# Side-chain recognition between a minibinder and a CGNR zinc finger protein

The target is a zinc finger CGNR domain-containing protein.

Target sequence: MHLNPYGEDAVKLAADLANRRPADACELTDRCRAAGLVVEGPATPEDLERTGEVLDAWEKVVDTTDEHERAELVNRMLAAAAAYPRMTNHVGTGWHLHYRDAGQPLGGVLFSLIAVGTALHLAGRGVHRLRRCAVTECTTIFADTSRTGRQRYCSPRCANRDAVRRHRARVA

Starting minibinder sequence: MSPEARFLELLIKILQTMAMIIERLKDQAEHVGDEKEARELQDVIEDVEKDIAGKKERLRALQ

Structure prediction before any mutation:
Amino acid sequence: MHLNPYGEDAVKLAADLANRRPADACELTDRCRAAGLVVEGPATPEDLERTGEVLDAWEKVVDTTDEHERAELVNRMLAAAAAYPRMTNHVGTGWHLHYRDAGQPLGGVLFSLIAVGTALHLAGRGVHRLRRCAVTECTTIFADTSRTGRQRYCSPRCANRDAVRRHRARVA
Amino acid sequence: MSPEARFLELLIKILQTMAMIIERLKDQAEHVGDEKEARELQDVIEDVEKDIAGKKERLRALQ
């Protein structure tokens, strides 16, 4: 998984998972590996549950249109992701200790990747670049990676569907 | 403080928290032997630090 300067891979993974929630931990594992994430072992049911919670929070970011409110939600998401080491600091060790002792579960890695990738994408490309398709019945979330930042549809198919609908409305 | 300065302070805080999390992701990439990912995450950390510095400079200009 590559966190390029704009967080595209992580945001595309988040959109993919949100648009079709994994049915089980095996599917979650397979889809993360297909996206280029090195997954040490298969995801657990806890990883699946955590991923669902992360995606729920992430969709609130997607659905918020006010620039300042969206930034606050992203900041809350980042703070929650950062707190994972703090939840283990009560044993009296420095927050770097668990990086040395064990890897992180997939749910935690996904939380960190999605939070950071979303922040990079919105900061680098603009807060309007993560949205739902303009076709009313389509709920597909997409990341606008176009040069202009004016993509309205998740796909050319939905763009065509909307054009056909508008044409029919004019001739009716 | 102006609304622009307040928003810029929020963005700086977001970037600082993000740098901490990216370092953790880099440590995880090293743990699983993904040296390419670890190197790319280091590059992202450096870009984030440049962005923080630029935003701090802009914040000073607003005050």

All structures and binding effects described here are computed predictions, and none is an experimental measurement.

## Step 1: F7L + I14A + L15V

All three positions lie in the binder's first helix. F7 rests against target H68, I14 meets target A71, N75 and L78, and L15 has no stable partner.

The variant ranks higher than the start and becomes the incumbent. The binder shifts: L7 reaches target E67 as well as H68, the A14 backbone hydrogen-bonds to target N75, and V15 grazes target A123. Binder P3, R6 and L10 also engage H68, while contacts with target S112 and the A81 backbone are lost farther along. Smaller side chains may let the beginning of the helix settle closer, though no single substitution can take the credit.

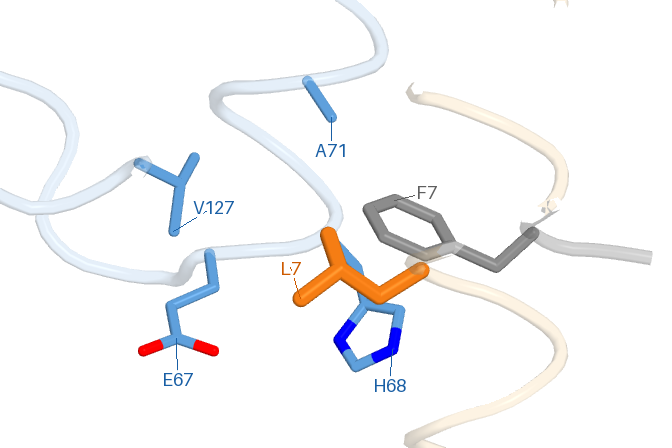
F7L beside target E67, H68 and A71, with the old side chain in gray, the new one in orange and target residues in blue. In every panel, a dashed line is a polar contact in that particular model; the text counts only contacts that most of the models share.

## Step 2: L25W

In the incumbent, binder L25, farther along the first helix, makes no lasting contact with the target.

Tryptophan here ranks far higher and is carried forward. The pose adjusts, and W25 lies against target S112 and V116. Its broad indole ring probably spans a gap that leucine leaves open, burying nonpolar surface and anchoring this part of the helix.

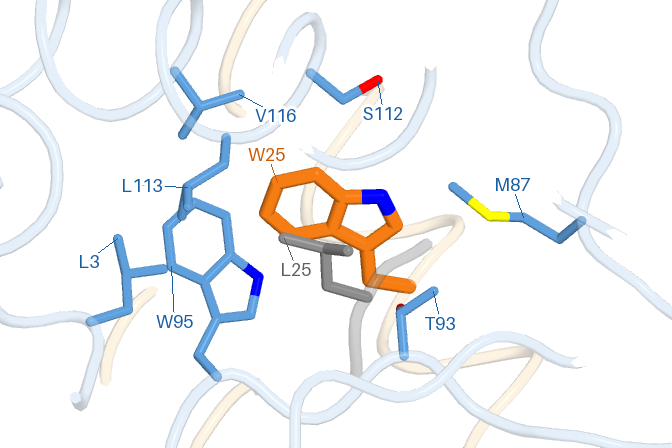
L25W with surrounding target residues, including S112, L113 and V116.

## Step 3: A14G

Binder A14 hydrogen-bonds through its backbone to target N75. Glycine removes only its methyl group.

The design ranks lower, so alanine stays. G14 only brushes target N75 and L78, binder K13 loses its contact with N75, and binder K55 loses its hydrogen bond to the target A123 backbone. Glycine's flexibility probably loosens the helix where its backbone needs to be held accurately.

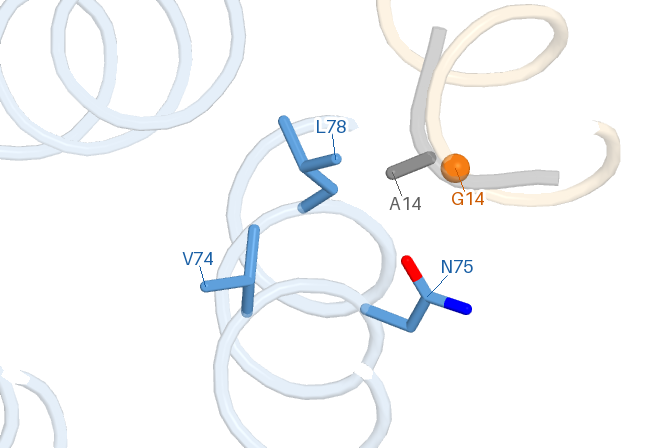
A14G opposite target V74, N75 and L78.

## Step 4: L10P + I21M

Binder L10 sits against target H68, A71 and E72, with its backbone bonded to N75. On the same helical face, binder I21 meets target A81, A82 and V116.

This pair ranks far lower than the incumbent and is dropped. P10 keeps the leucine's partners and M21 even adds target S112, but binder P3 and L7 lose interactions with target H68. Proline lacks the amide hydrogen that a helix needs and may distort the preceding turns, although methionine could share the blame.

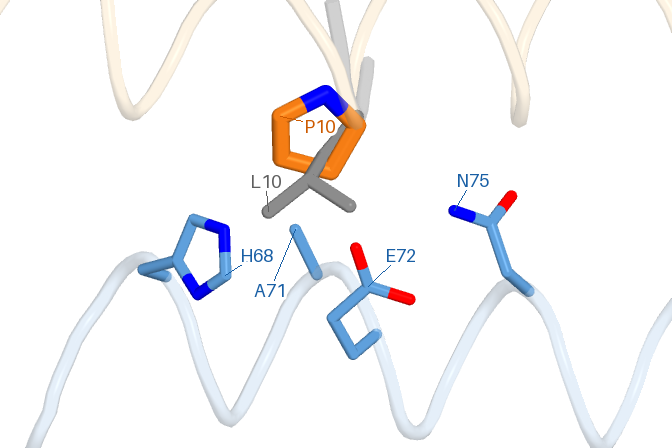
L10P among target H68, A71, E72 and N75.

## Step 5: I21P + D47S

Binder I21 bridges two helical stretches of the target, at A81 and A82 on one side and V116 on the other. D47, in the binder's second helix, skims target P5.

The result ranks far lower, and the incumbent stands. P21 retains only V116, S47 still skims P5, and binder V44 picks up target L120. Losing the nonpolar bridge and placing proline in mid-helix seem likelier causes than the peripheral serine.

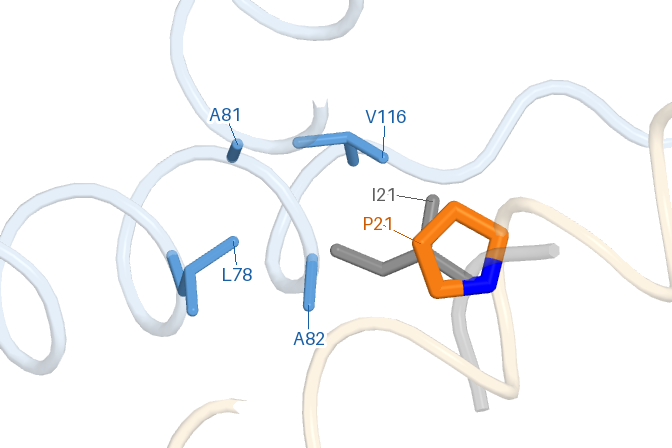
I21P facing target L78, A81, A82 and V116.

## Step 6: K13Y + A14N

These binder neighbors both engage target N75, K13 by lying against it and A14 through a backbone hydrogen bond.

Together the substitutions rank far lower, and neither is kept. Y13 stays on N75, while N14 touches N75 and L78 and bonds to the target A71 backbone. However, the binder L10 backbone loses its bond to N75, and binder R24 comes close to the similarly charged target R86. A new hydrogen bond may not repay the cost of burying a polar amide and disturbing an existing bond; the tyrosine's share cannot be separated.

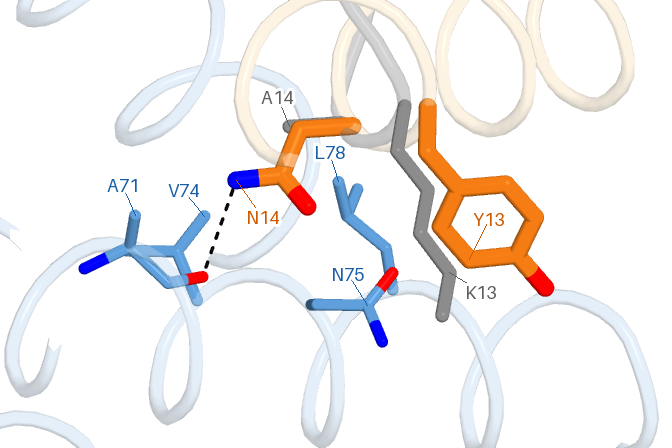
K13Y + A14N near target A71, V74, N75 and L78.

## Step 7: I22F + W25M

Binder I22 contacts target L3 and V116, and binder W25 covers target S112 and V116.

The variant ranks lower and is set aside. In a shifted pose, F22 meets target V116 and L120, while M25 turns to target M87. Binder M18 and I21 both lose V116, and I21 also leaves target A81. Removing the indole anchor plausibly unsettles this cluster, consistent with step 2, though the bulkier F22 may contribute.

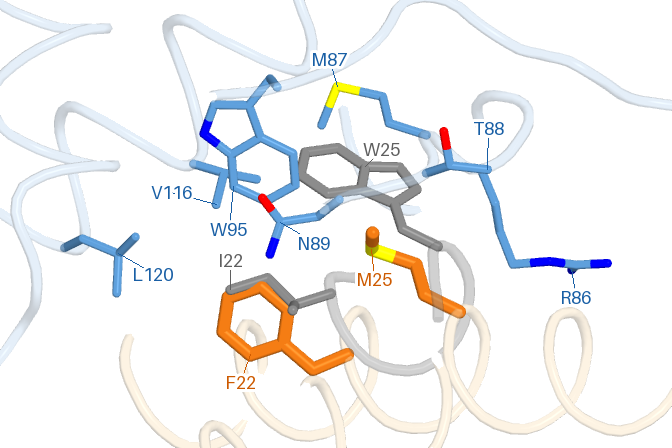
I22F + W25M with target residues including M87, V116 and L120.

## Step 8: L7K + E40D + K55G

Binder L7 lies against target E67 and H68. In the binder's second helix, E40 has no regular partner, while K55 touches target A123 and hydrogen-bonds to its backbone.

This combination ranks far lower, leaving the incumbent in place. The binder cannot be placed reliably on the target, so no new contacts can be read. Plausible costs are a charge replacing nonpolar packing at position 7, and a glycine that removes the K55 bond and weakens the second helix.

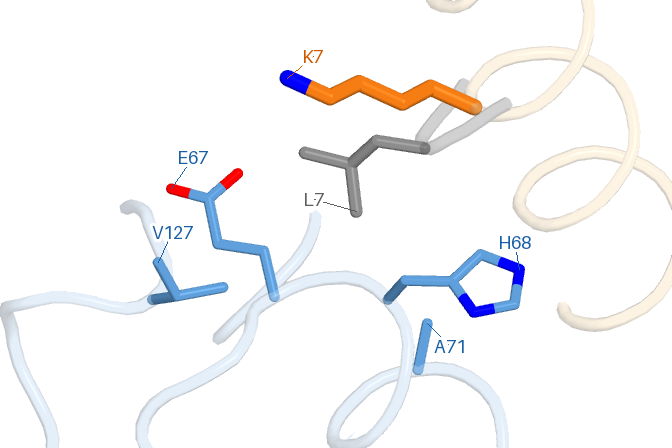
L7K with target E67, H68, A71 and V127.

## Step 9: K13E + E37Q + D47E

Binder K13 leans on target N75. In the second helix, E37 has no persistent contact and D47 lightly touches target P5.

The ranking is essentially unchanged, and the incumbent is retained. E13 still meets N75, Q37 remains free, and the longer E47 makes fuller contact with P5. Tolerance of a charge reversal suggests that position 13 relies more on its flexible stem than on a positive charge.

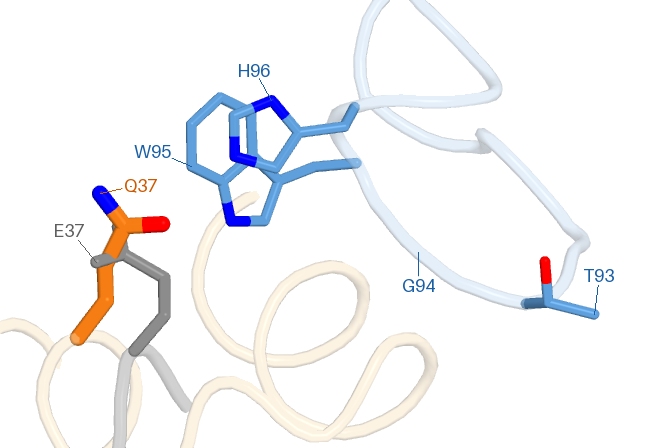
E37Q with target T93, G94, W95 and H96.

## Step 10: K13Y + I22M + Q28L

Along the binder's first helix, K13 contacts target N75, I22 meets target L3 and V116, and Q28 is unengaged.

Against the incumbent, this design ranks far lower and is discarded. The binder moves, with Y13 still on N75, M22 switching to target L120, and L28 reaching target W95 and L97. The new nonpolar contacts may favor a poorer register. K13Y also appears in step 6, making it a suspect, but neither step isolates it.

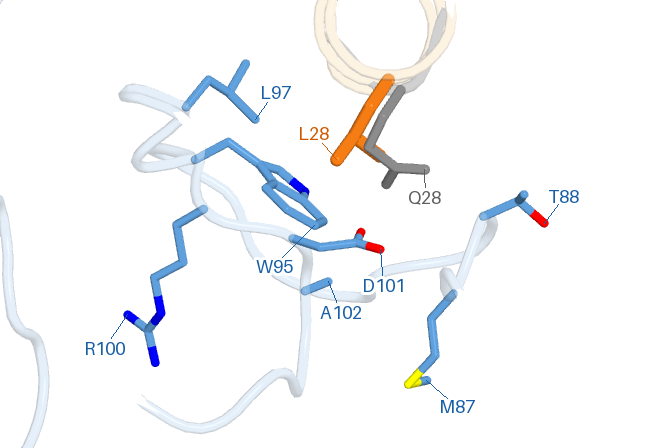
Q28L amid target residues including M87, W95 and L97.

## Step 11: A14M + Q28H

Binder A14 offers its backbone to target N75, whereas Q28 has no settled partner.

The variant ranks about level with the incumbent and is not adopted. As the pose shifts, M14 preserves the N75 bond and extends to target A71, V74, L78 and A119; H28 grazes target D101 and A102. Position 14 can therefore hold a larger side chain. Methionine and alanine are both nonpolar and favor helices, which may matter more here than size.

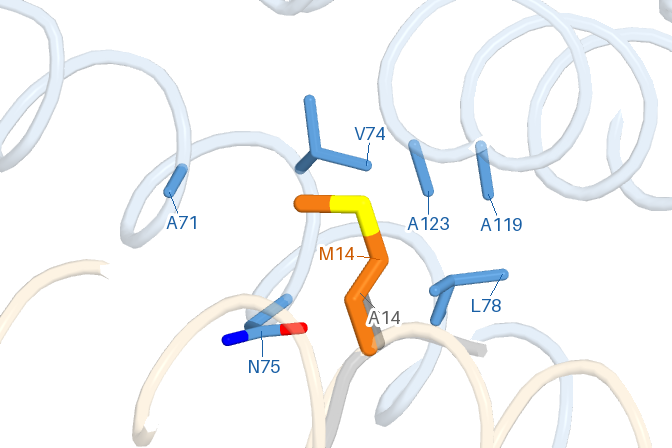
A14M among target A71, V74, N75, L78 and A119.

## Step 12: L11I + E37L + D51P

Target A123 is contacted by L11 of the binder's first helix and, faintly, by D51 of the second. Binder E37 has no stable contact.

A lower ranking follows, and the incumbent holds. In the altered pose, I11 and P51 are disengaged and binder K55 loses its bond to the A123 backbone. L37 finds target N89 and W95, and binder V44 meets target L120. These gains apparently fail to offset the losses around A123, which may stem from proline bending the second helix or from isoleucine's different branching.

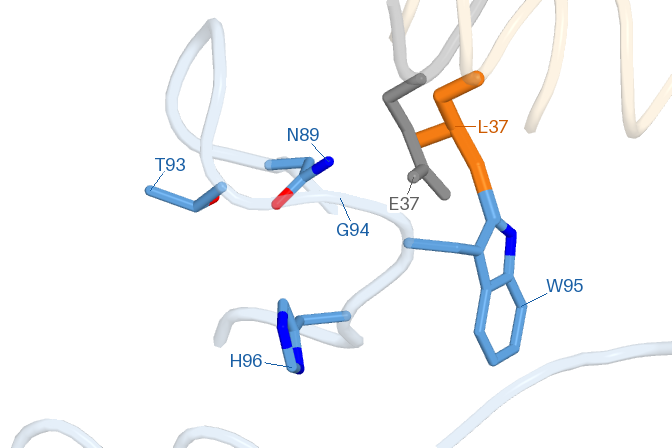
E37L near target N89, T93 and W95.

## Step 13: K13D + Q28W

Binder K13 lies along target N75, and Q28, later in the same helix, makes no consistent contact.

The pair ranks lower and is not carried forward. D13 scarcely reaches N75, and W28 only brushes target H90. Since glutamate is tolerated in step 9, aspartate's short reach and weaker helix preference are likelier faults than its charge. The tryptophan appears to find little surface to bury.

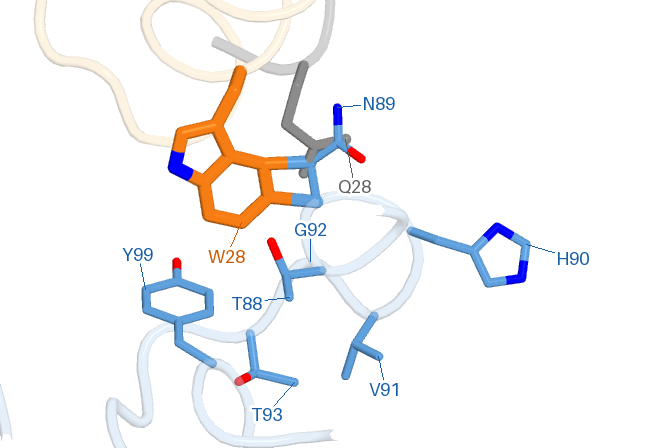
Q28W beside target residues including N89, H90 and Y99.

## Step 14: P3S

P3, at the beginning of the binder's first helix, hydrogen-bonds through its backbone to target H68.

Serine ranks about the same, so the incumbent keeps proline. S3 preserves the backbone bond and adds a side-chain bond to H68. At the edge of an interface, such a bond probably gains little over the bonds to water that it replaces.

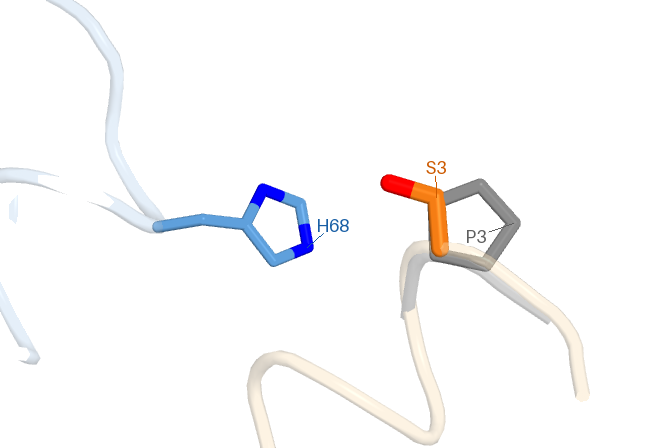
P3S next to target H68.

## Step 15: R6E + Q28E + K36Y

Binder R6 rests on target H68. Neither Q28 in the first helix nor K36 in the second has a steady partner.

This variant ranks lower, and the incumbent remains. E6 keeps only a glancing contact with H68, E28 stays free, and Y36 meets target H2. Besides losing packing, a glutamate at position 6 may be repelled by the acidic E67 and E72 of that target helix, though the other substitutions could also matter.

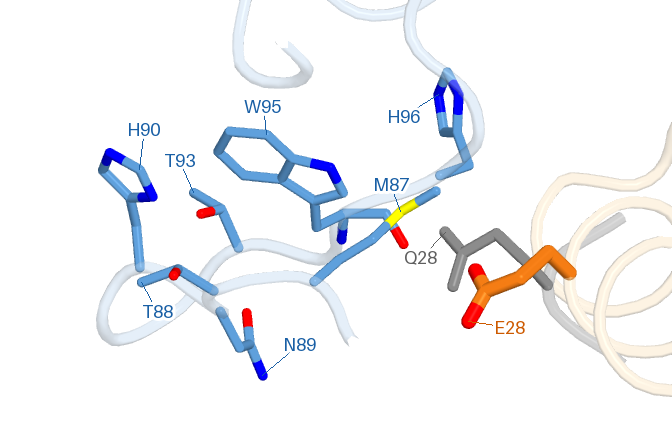
Q28E with target residues including M87, N89, H90 and W95.

## Step 16: P3Y + V32H

These positions lie at opposite ends of the binder's first helix. The P3 backbone bonds to target H68, while V32 has no lasting contact.

There is no appreciable change in rank, and neither substitution is retained. Y3 keeps the backbone bond, lies against H68 and hydrogen-bonds to target E67. The binder L7 backbone also bonds to H68, and H32 skims target L97 and Y99. The added contacts do not explain the unchanged ranking.

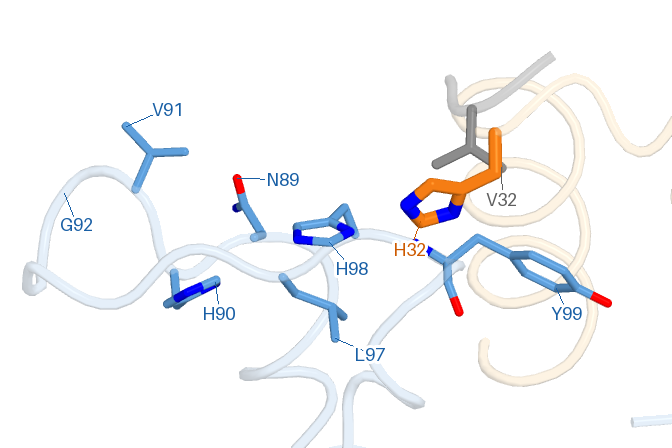
V32H near target residues including L97, H98 and Y99.

## Step 17: M18A + D51Q

Binder M18, midway along the first helix, reaches target V116, A119 and L120. D51, in the second helix, just touches target A123.

The design ranks higher and becomes the incumbent. A18 keeps only V116, and Q51 lightly contacts target P5, A123 and G124. Contacts alone do not account for the gain. Alanine may let the helix seat with less crowding, or neutral glutamine may be easier than aspartate to place against an uncharged surface.

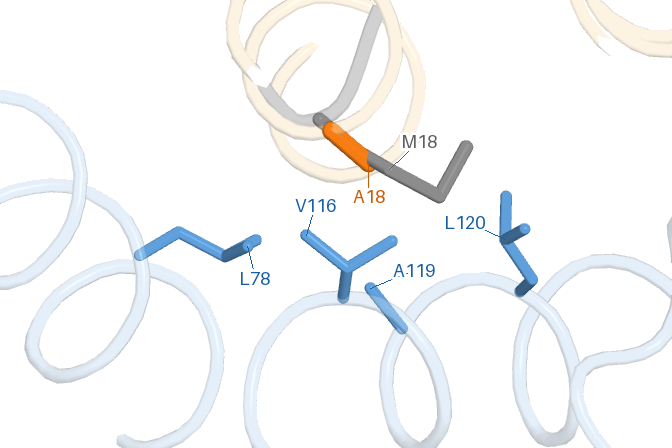
M18A facing target L78, V116, A119 and L120.

## What the target favors

The best design overall is that of step 17. It carries F7L + I14A + L15V + M18A + L25W + D51Q, ranks far higher than the start and has a confidently predicted interface.

Final minibinder sequence: MSPEARLLELLIKAVQTAAMIIERWKDQAEHVGDEKEARELQDVIEDVEKQIAGKKERLRALQ

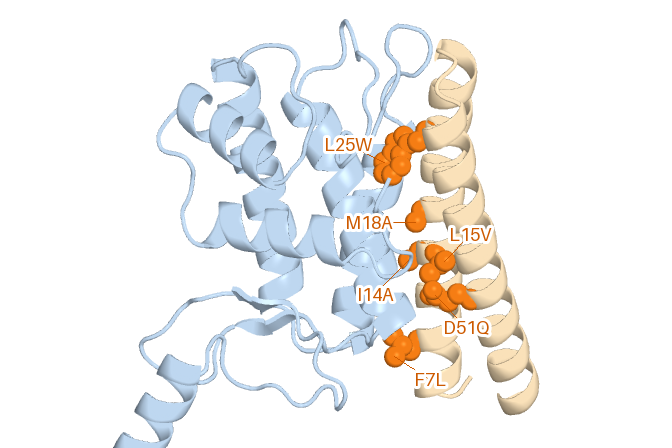
The whole final complex, with the target in pale blue, the binder in pale orange and side chains that differ from the start as orange spheres.

The predictions favor an unbroken first helix with a largely nonpolar face. Near its beginning, binder L7 and L10 cover the target helix around H68, and binder R6 forms a salt bridge with target E72. The backbones of binder L10 and A14 bond to target N75. Position 14 suits a nonpolar helix former, alanine or methionine, and position 13 a long, flexible side chain of either charge.

Farther along, binder T17 meets target L78, while a small A18, branched I21 and I22, and aromatic W25 gather around target V116. Tryptophan at position 25 is the only gain in predicted binding traced to a single substitution. Binder R24 bonds to the target A82 backbone, V48 meets target L120, and L11 and K55 hold target A123.

The predictions disfavor glycine at position 14. They also disfavor variants with proline inside either helix, tyrosine or aspartate at 13, asparagine at 14, glutamate at 6, or replacements for L7, L11, I22, W25 or K55, although that evidence comes from combined substitutions. Extra contacts at the margins bring little predicted benefit, and the higher-ranking designs keep the binder seated on target H68, N75, V116 and A123.